Editing a minibinder against a nematode glucuronosyltransferase

The target is a glucuronosyltransferase from Meloidogyne enterolobii, possibly a single domain of it.

Target sequence: MIEHFSVDPNTKFFISHCGQNSLTEAIYAGVPLICIPNMVDQFLNASLVEHLGIGIYVSLVWRDNENKAHRNPNFEVEFINAVAEMFKEGNRYQQAITELRDKILSNYNNGFTAKNVFLQTIKSVVGV

Starting binder: QKELDLDDPEDFIEFMMQNPNFREYIEEIEDEKEREKILNEIVTLYLKFRKADGPFFRFRRESQ

Here is the predicted structure of the unmutated complex.
């Protein structure tokens, strides 16, 4: 699930569980994310978003070694902190996701397939 | 009477305004209707996501 958020004419971000479709949509839109993961793939994607600097990982639940879910008691504080960061003018997440989108689009002009372009561009940015 | 019920929208607004960085942003907005709109939008998203455990993700095909 992805939720569009428009609080003023100059600031936009997505809040999402950060499934693969949501991550792809946000990157092509050039809109940074607040990721609140709830499933295994979403936790991995949220970590990627944080590593790429294109969004903020906000934990609602964490899972112990037995895969039992525990609610983060600090979720409300972390949620508001993330929202406040996204409202800052010239925030680094907006800059980073714009650069990533432009790099992906540039690689399409080099004749790569769409699936390969997206994954290879992400891999080159994270250094893998 | 300082204890807030974070399930209550008005109490969550008060909680948000206790955050100095968020308060600074909101206080720069001169239009009262725009401030109220922004606060209500954030509360709506918070309430939606604070209960997104287990059964909730079974409805979200787009997030696979």
């Amino acid at each position: 699930m992805i939720e569009h958020f428009s609080v003023d004419p100059n600031t936009k971000f997505f809040i999402s569980h950060c499934g693969q479709n949501s991550l792809t949509e946000a990157i092509y839109a050039g809109v940074p994310l607040i990721c609140i993961p709830n499933m295994v793939d979403q936790f991995l994607n949220a970590s990627l978003v944080e590593h790429l600097g294109i969004g903020i990982y906000v934990s609602l639940v964490w899972r112990d070694n037995e895969n039992k879910a525990h609610r983060n008691p600090n979720f409300e504080v972390e949620f508001i902190n993330a929202v406040a960061e996204m409202f800052k003018e010239g925030n680094r997440y907006q800059q980073a996701i714009t650069e990533l989108r432009d790099k992906i689009l540039s690689n399409y002009n080099n004749g790569f397939t769409a699936k390969n372009v997206f994954l290879q561009t992400i891999k080159s940015v994270v250094g893998v | 009477q300082k204890e807030l019920d974070l399930d209550d929208p008005e109490d969550f607004i008060e909680f948000m305004m206790q955050n100095p960085n968020f308060r600074e942003y909101i206080e720069e907005i001169e239009d009262e209707k725009e401030r109220e709109k922004i606060l209500n939008e954030i509360v709506t998203l918070y309430l939606k996501f604070r209960k997104a455990d287990g059964p909730f993700f079974r409805f979200r095909r787009e997030s696979q």

All structures and outcomes here are computed predictions, and none comes from an experiment.

Problem. Round 1 tries F22A+R60L on the starting binder, our first working design. Binder Phe22, in helix 2, rests against target Ile80, Val83 and Phe87, while Arg60, in the strand, has no stable partner. What happens?

Solution. The variant scores far below the working design. Ala22 only grazes target Ile80 and Ala84, and Leu60 meets Arg63. Lost hydrophobic cover is a likely cause, though the edits cannot be separated.

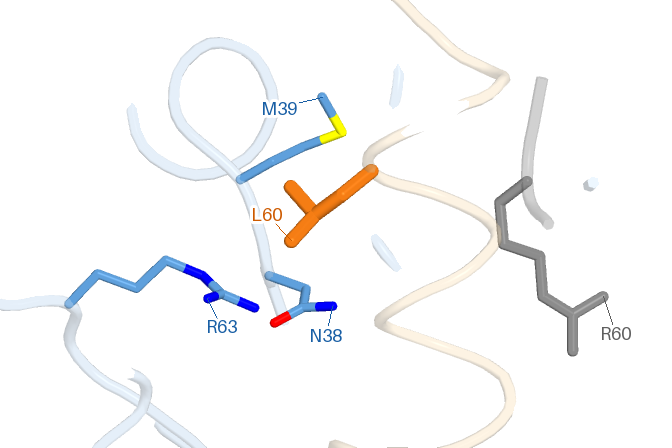
R60L near target Asn38, Met39 and Arg63, with the old binder overlaid on the new pose (old side chain gray, new orange, target residues blue). Each close-up shows one of several predicted models, with close polar atoms joined by dashes; the text counts only contacts that most of the models share.

Problem. Round 2 is I42N+R60M. Binder Ile42, in helix 3, touches target Phe5, Val83 and Phe87, and Arg60 is free. How does the pair fare?

Solution. It lands far below the working design. The binder moves, Asn42 makes only faint contacts, and binder Arg50 loses its salt bridge to target Glu76. A polar amide probably suits this greasy patch poorly.

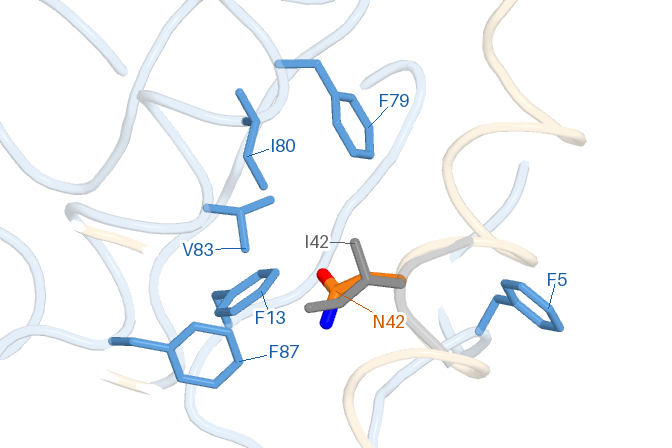
I42N among target Phe5, Phe13, Val83 and Phe87.

Problem. Round 3 makes Y46F+S63N. Binder Tyr46, in helix 3, lies against target Phe75, Glu76 and Phe79 and hydrogen-bonds to Glu76. Ser63, in the tail, has no lasting contact. Does the hydroxyl matter?

Solution. The score falls far below the working design's. Phe46 keeps the same neighbors without the hydrogen bond, and Asn63 stays free. The missing hydroxyl is the natural suspect, but it is not tested alone.

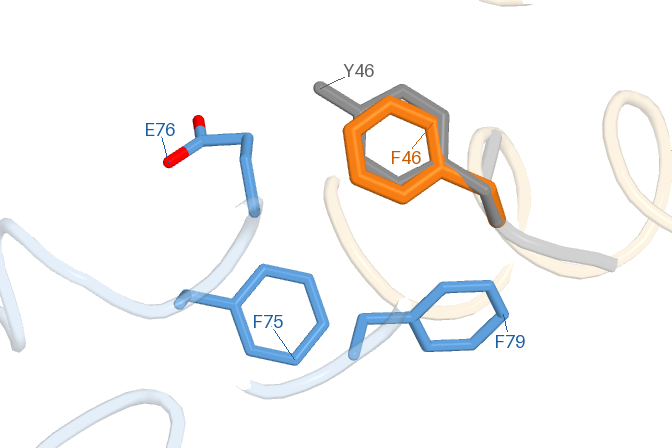
Y46F beside target Phe75, Glu76 and Phe79.

Problem. Round 4 applies L45M+F49G to helix 3. Binder Leu45 touches target Phe5 and Ile15, and Phe49 spans Glu3, Ile15, Ser16, His17 and Ile36. What follows?

Solution. This pair scores far below the working design, with no reliable placement on the target. Glycine removes a broadly contacting ring and tends to loosen helices, either of which could contribute.

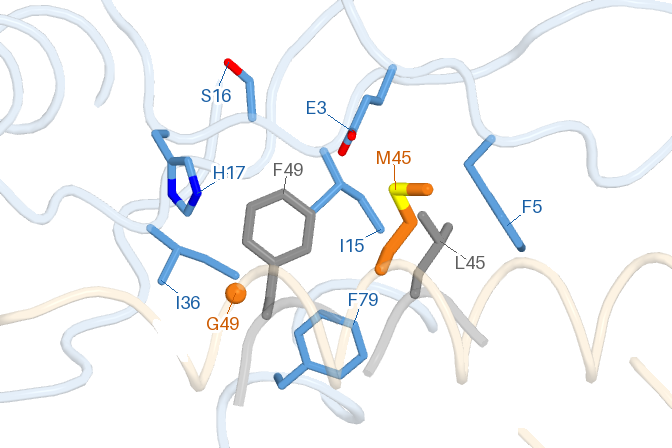
F49G and L45M with target Phe5, Ile15, His17 and Ile36.

Problem. Round 5 tests N19D+F49L. Binder Asn19, in the loop after helix 1, touches target Ile80 and hydrogen-bonds to Asn81. Phe49 covers the patch around target Ile15. Are these close substitutes?

Solution. The result is far below the working design, and the binding mode is uncertain. Aspartate brings charge beside a hydrophobic residue and leucine offers less surface than phenylalanine, so both are plausible causes.

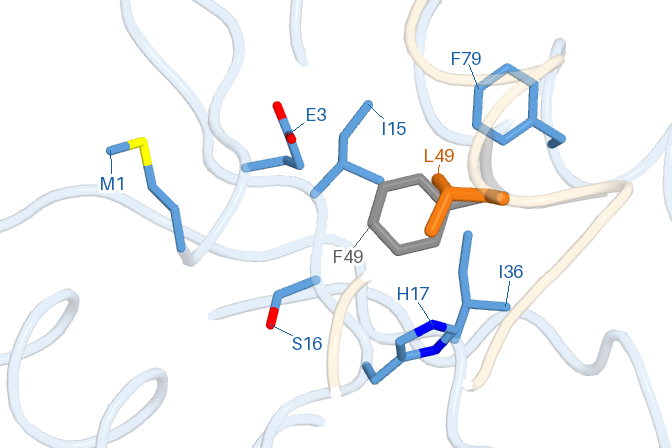
F49L near target Ile15, Ser16, His17 and Ile36.

Problem. Round 6 combines Y46A+F49Y, changing the binder rings that face target Glu76 and Ile15, respectively. Where does it rank?

Solution. It scores far below the working design. In a shifted pose, Tyr49 retains the patch and hydrogen-bonds to target Glu3, while Ala46 reaches only Phe79. The lost ring at 46 seems the likelier problem.

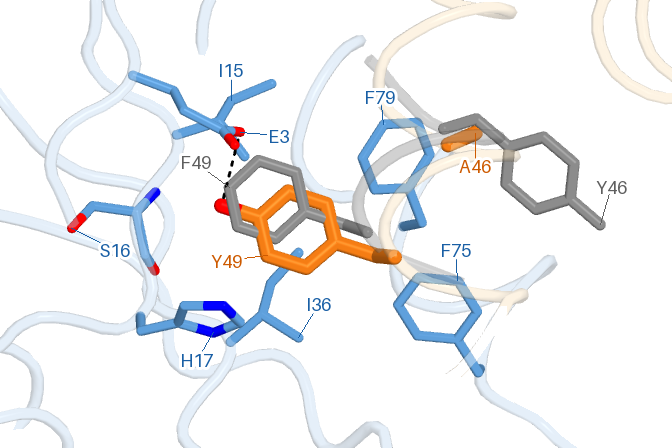
F49Y and Y46A with target Glu3, Ile15, Phe75 and Phe79.

Problem. Round 7 brings I42L+F49M. Binder Ile42 sits against target Phe5, Val83 and Phe87, and Phe49 against the Ile15 patch. What do other hydrophobic shapes do here?

Solution. They score about level with the working design, which stays. The pose moves and Leu42 loses target Phe87, but Met49 keeps all the ring's partners. A long, flexible chain can apparently stand in for the ring.

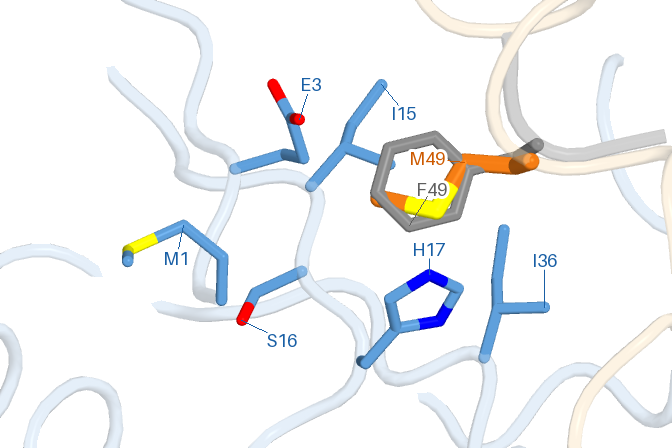
F49M against target Glu3, Ile15, His17 and Ile36.

Problem. Round 8 is N19H+A52N. Binder Asn19 bonds to target Asn81, and Ala52, in the loop after helix 3, brushes His17, Asn38 and Leu60. Does the score move?

Solution. It stays about even, and the working design is retained. His19 preserves the bond to target Asn81, and Asn52 adds one to His17. Binder Tyr46 loses its bond to target Glu76, so that bond can evidently be spared or offset.

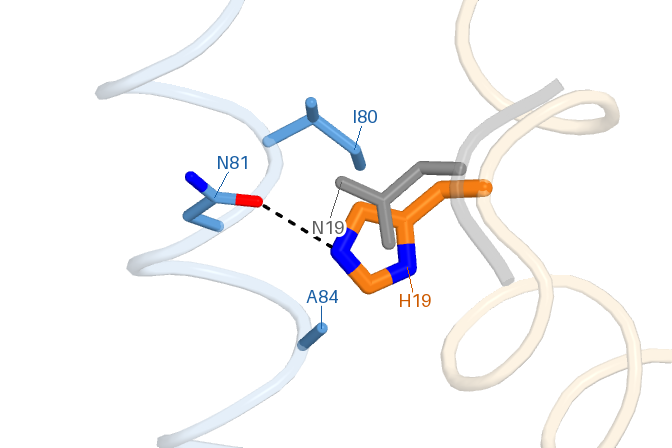
N19H beside target Ile80, Asn81 and Ala84.

Problem. Round 9 enlarges two binder residues with Y46W+A52R. Tyr46 lies by target Phe75, Glu76 and Phe79, and Ala52 skims His17. What is the effect?

Solution. The variant scores far below the working design and finds no dependable pose. Crowding is possible, but there are no trustworthy contacts to show it.

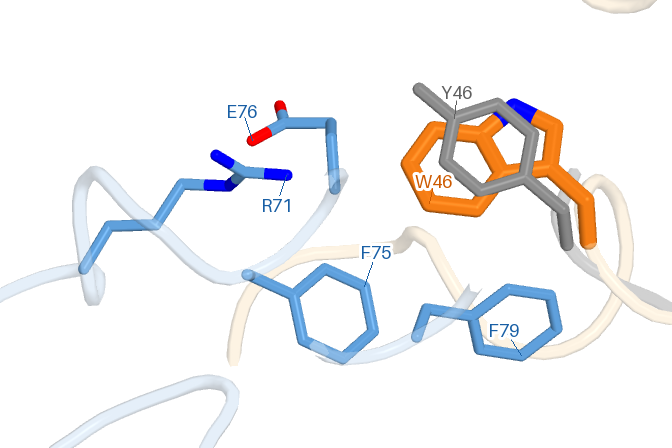
Y46W near target Arg71, Phe75, Glu76 and Phe79.

Problem. Round 10 makes I38L+I42F in helix 3. Binder Ile38 touches target Val7, and Ile42 touches Phe5, Val83 and Phe87. How does it compare?

Solution. Far below the working design is where it scores. Phe42 adds target Phe13, but the binder shifts, Leu38 makes little contact, and binder Leu45 leaves target Ile15. The ring may push the helix out of place.

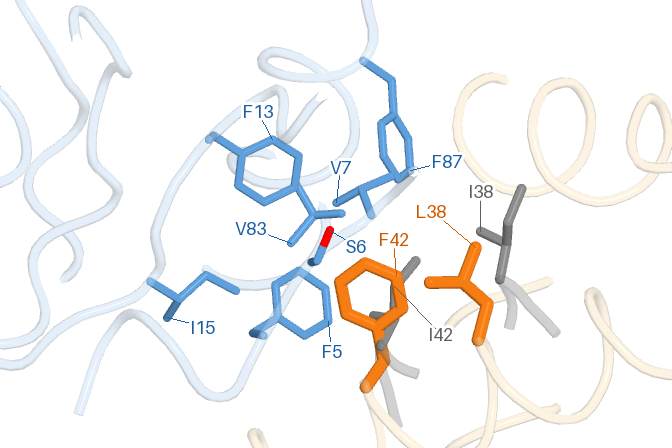
I42F and I38L with target Phe5, Val7, Phe13 and Phe87.

Problem. Round 11 tries Y25R+F49L. Binder Tyr25, in helix 2, leans on target Phe87, and Phe49 covers the Ile15 patch. What results?

Solution. The pair scores below the working design. Arg25 still reaches target Phe87, whereas Leu49 only skims its surroundings. Branched leucine probably fills this site less well than phenylalanine or methionine.

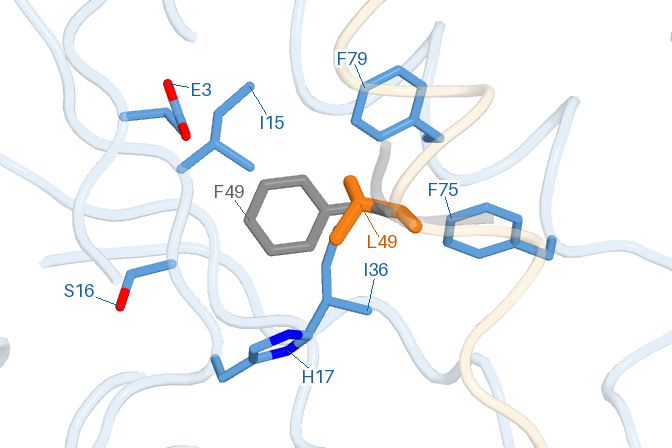
F49L with target Ile15, His17, Ile36 and Phe75.

Problem. Round 12 tests F57Y+E62P. Binder Phe57, in the strand, grazes target Asn38, and Glu62, in the tail, has no steady partner. Does anything change?

Solution. The score roughly matches the working design's, and neither edit is kept. Despite a shifted pose, Tyr57 merely brushes target Arg63 and Pro62 stays free, which may explain the indifference.

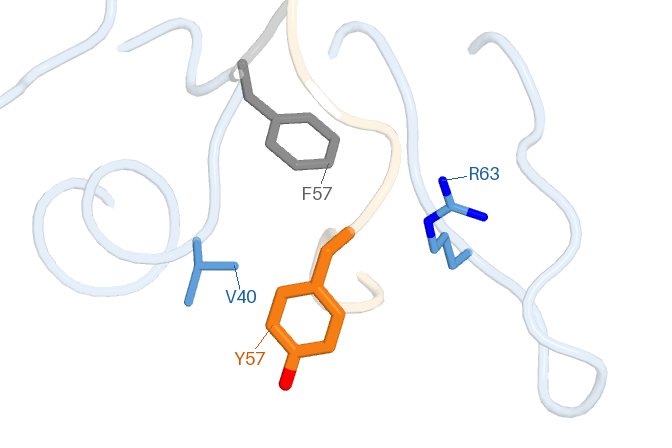
F57Y near target Val40 and Arg63, with the old binder overlaid on the new pose.

Problem. Round 13 is N19S+E62M. Binder Asn19 contacts target Ile80 and Asn81, and Glu62 is unengaged. What does this pair do?

Solution. It comes in below the working design. Ser19 loses the bond to target Asn81 and hardly reaches Ile80, while Met62 finds no partner. Serine is probably too short for what asparagine and histidine do here.

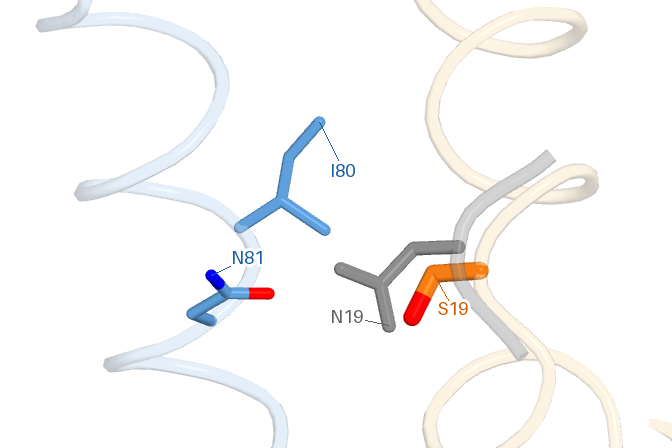
N19S beside target Ile80 and Asn81.

Problem. Round 14 applies P55G+R61L to the loops flanking the binder's strand. Neither Pro55 nor Arg61 holds a steady target contact. What is your guess?

Solution. The variant scores above the working design and replaces it. The pose shifts, and the backbone of Gly55 hydrogen-bonds to target Ser16 and His17. Leu61 forms a backbone bond with target Asn10 and nestles against Lys12 and Phe87, while binder Phe56 gains target Phe14. Glycine offers flexibility and the backbone NH that proline lacks, and leucine offers a hydrophobic anchor. Together they seem to seat the strand along the target's own.

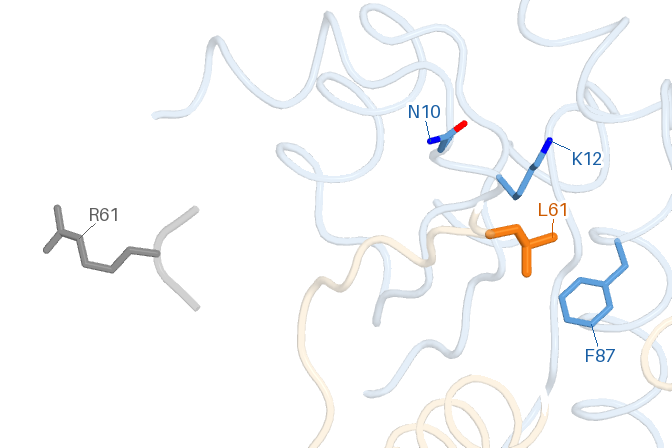
R61L by target Asn10, Lys12 and Phe87, with the old binder overlaid on the new pose.

Problem. Round 15 adds F49V+R60Y to this new working design. Binder Phe49 touches target Ile15, Ser16, His17 and Ile36. Arg60 now forms a salt bridge with target Asp8 and touches Asn10 and Thr11. How does it go?

Solution. It scores far below the working design. Val49 reaches only target Ile36 and Phe75, and Tyr60 only Thr11. Binder Gly54 and Gly55 lose bonds to target His17 and Ser16, respectively. Both the short valine and the lost charge pair probably hurt.

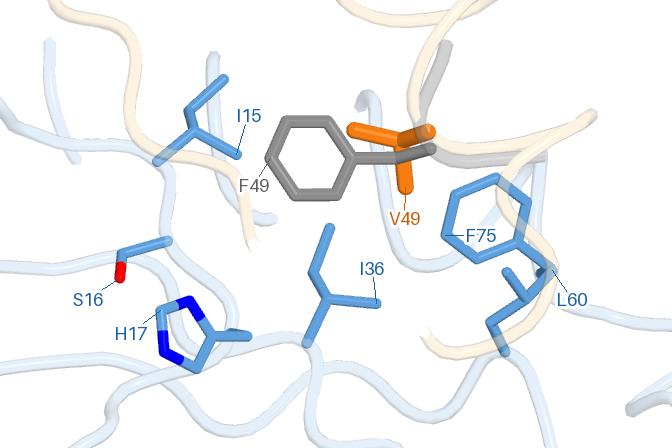
F49V with target Ile15, His17, Ile36 and Phe75.

Problem. Round 16 makes F22L+A52G. Binder Phe22 rests against target Ile80, Val83 and Phe87, and Ala52 lightly touches His17, Asn38 and Leu60. What is the outcome?

Solution. This one scores above the working design and is kept. Leu22 holds only target Phe87 and Gly52 just brushes His17, but binder Ile38 gains target Phe87 and Ile42 gains Val83. Leucine may let helix 3 settle while keeping bulk that alanine lacked, or glycine may relax the loop. Neither edit is tested alone.

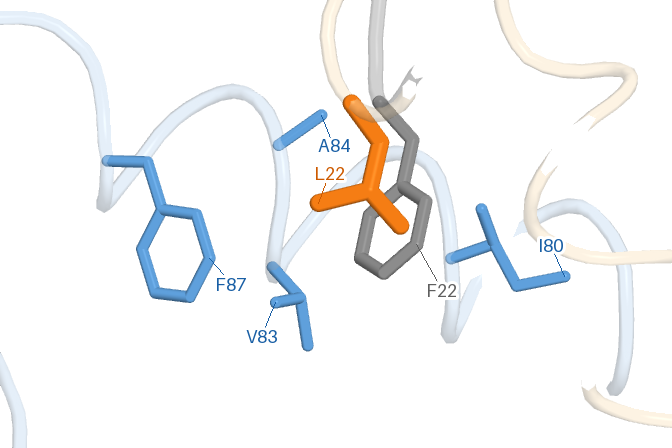
F22L near target Ile80, Val83, Ala84 and Phe87.

The best design overall carries F22L+A52G+P55G+R61L and scores above the start, with a confidently predicted interface.

Final binder: QKELDLDDPEDFIEFMMQNPNLREYIEEIEDEKEREKILNEIVTLYLKFRKGDGGFFRFRLESQ

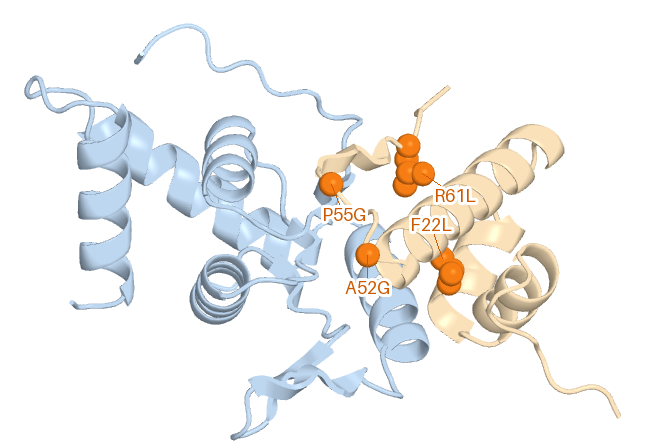
The final complex, with the target pale blue, the binder pale orange and side chains that differ from the start as orange spheres.

The predictions favor hydrophobic cover along the target helix from Phe75 to Phe87, supplied by binder Phe12, Phe15, Met16, Leu22, Tyr25, Ile38 and Ile42. They favor a medium aliphatic side chain at binder position 42, tyrosine at 46, and asparagine or histidine at 19 to reach target Asn81. Position 49 does best with phenylalanine or methionine over target Ile15, His17 and Ile36.

They also favor a binder strand paired with the target's, through backbone bonds from Phe57 and Phe59 to target Ile15, Phe13 and Lys12. Gly55 and Leu61 secure its ends, and Arg60 meets target Asp8, as does Arg58.

Since every edit came with a partner, the things to avoid are tentative: alanine at binder position 22, asparagine or phenylalanine at 42, aspartate or serine at 19, glycine or branched side chains at 49, and replacing Tyr46 or Arg60.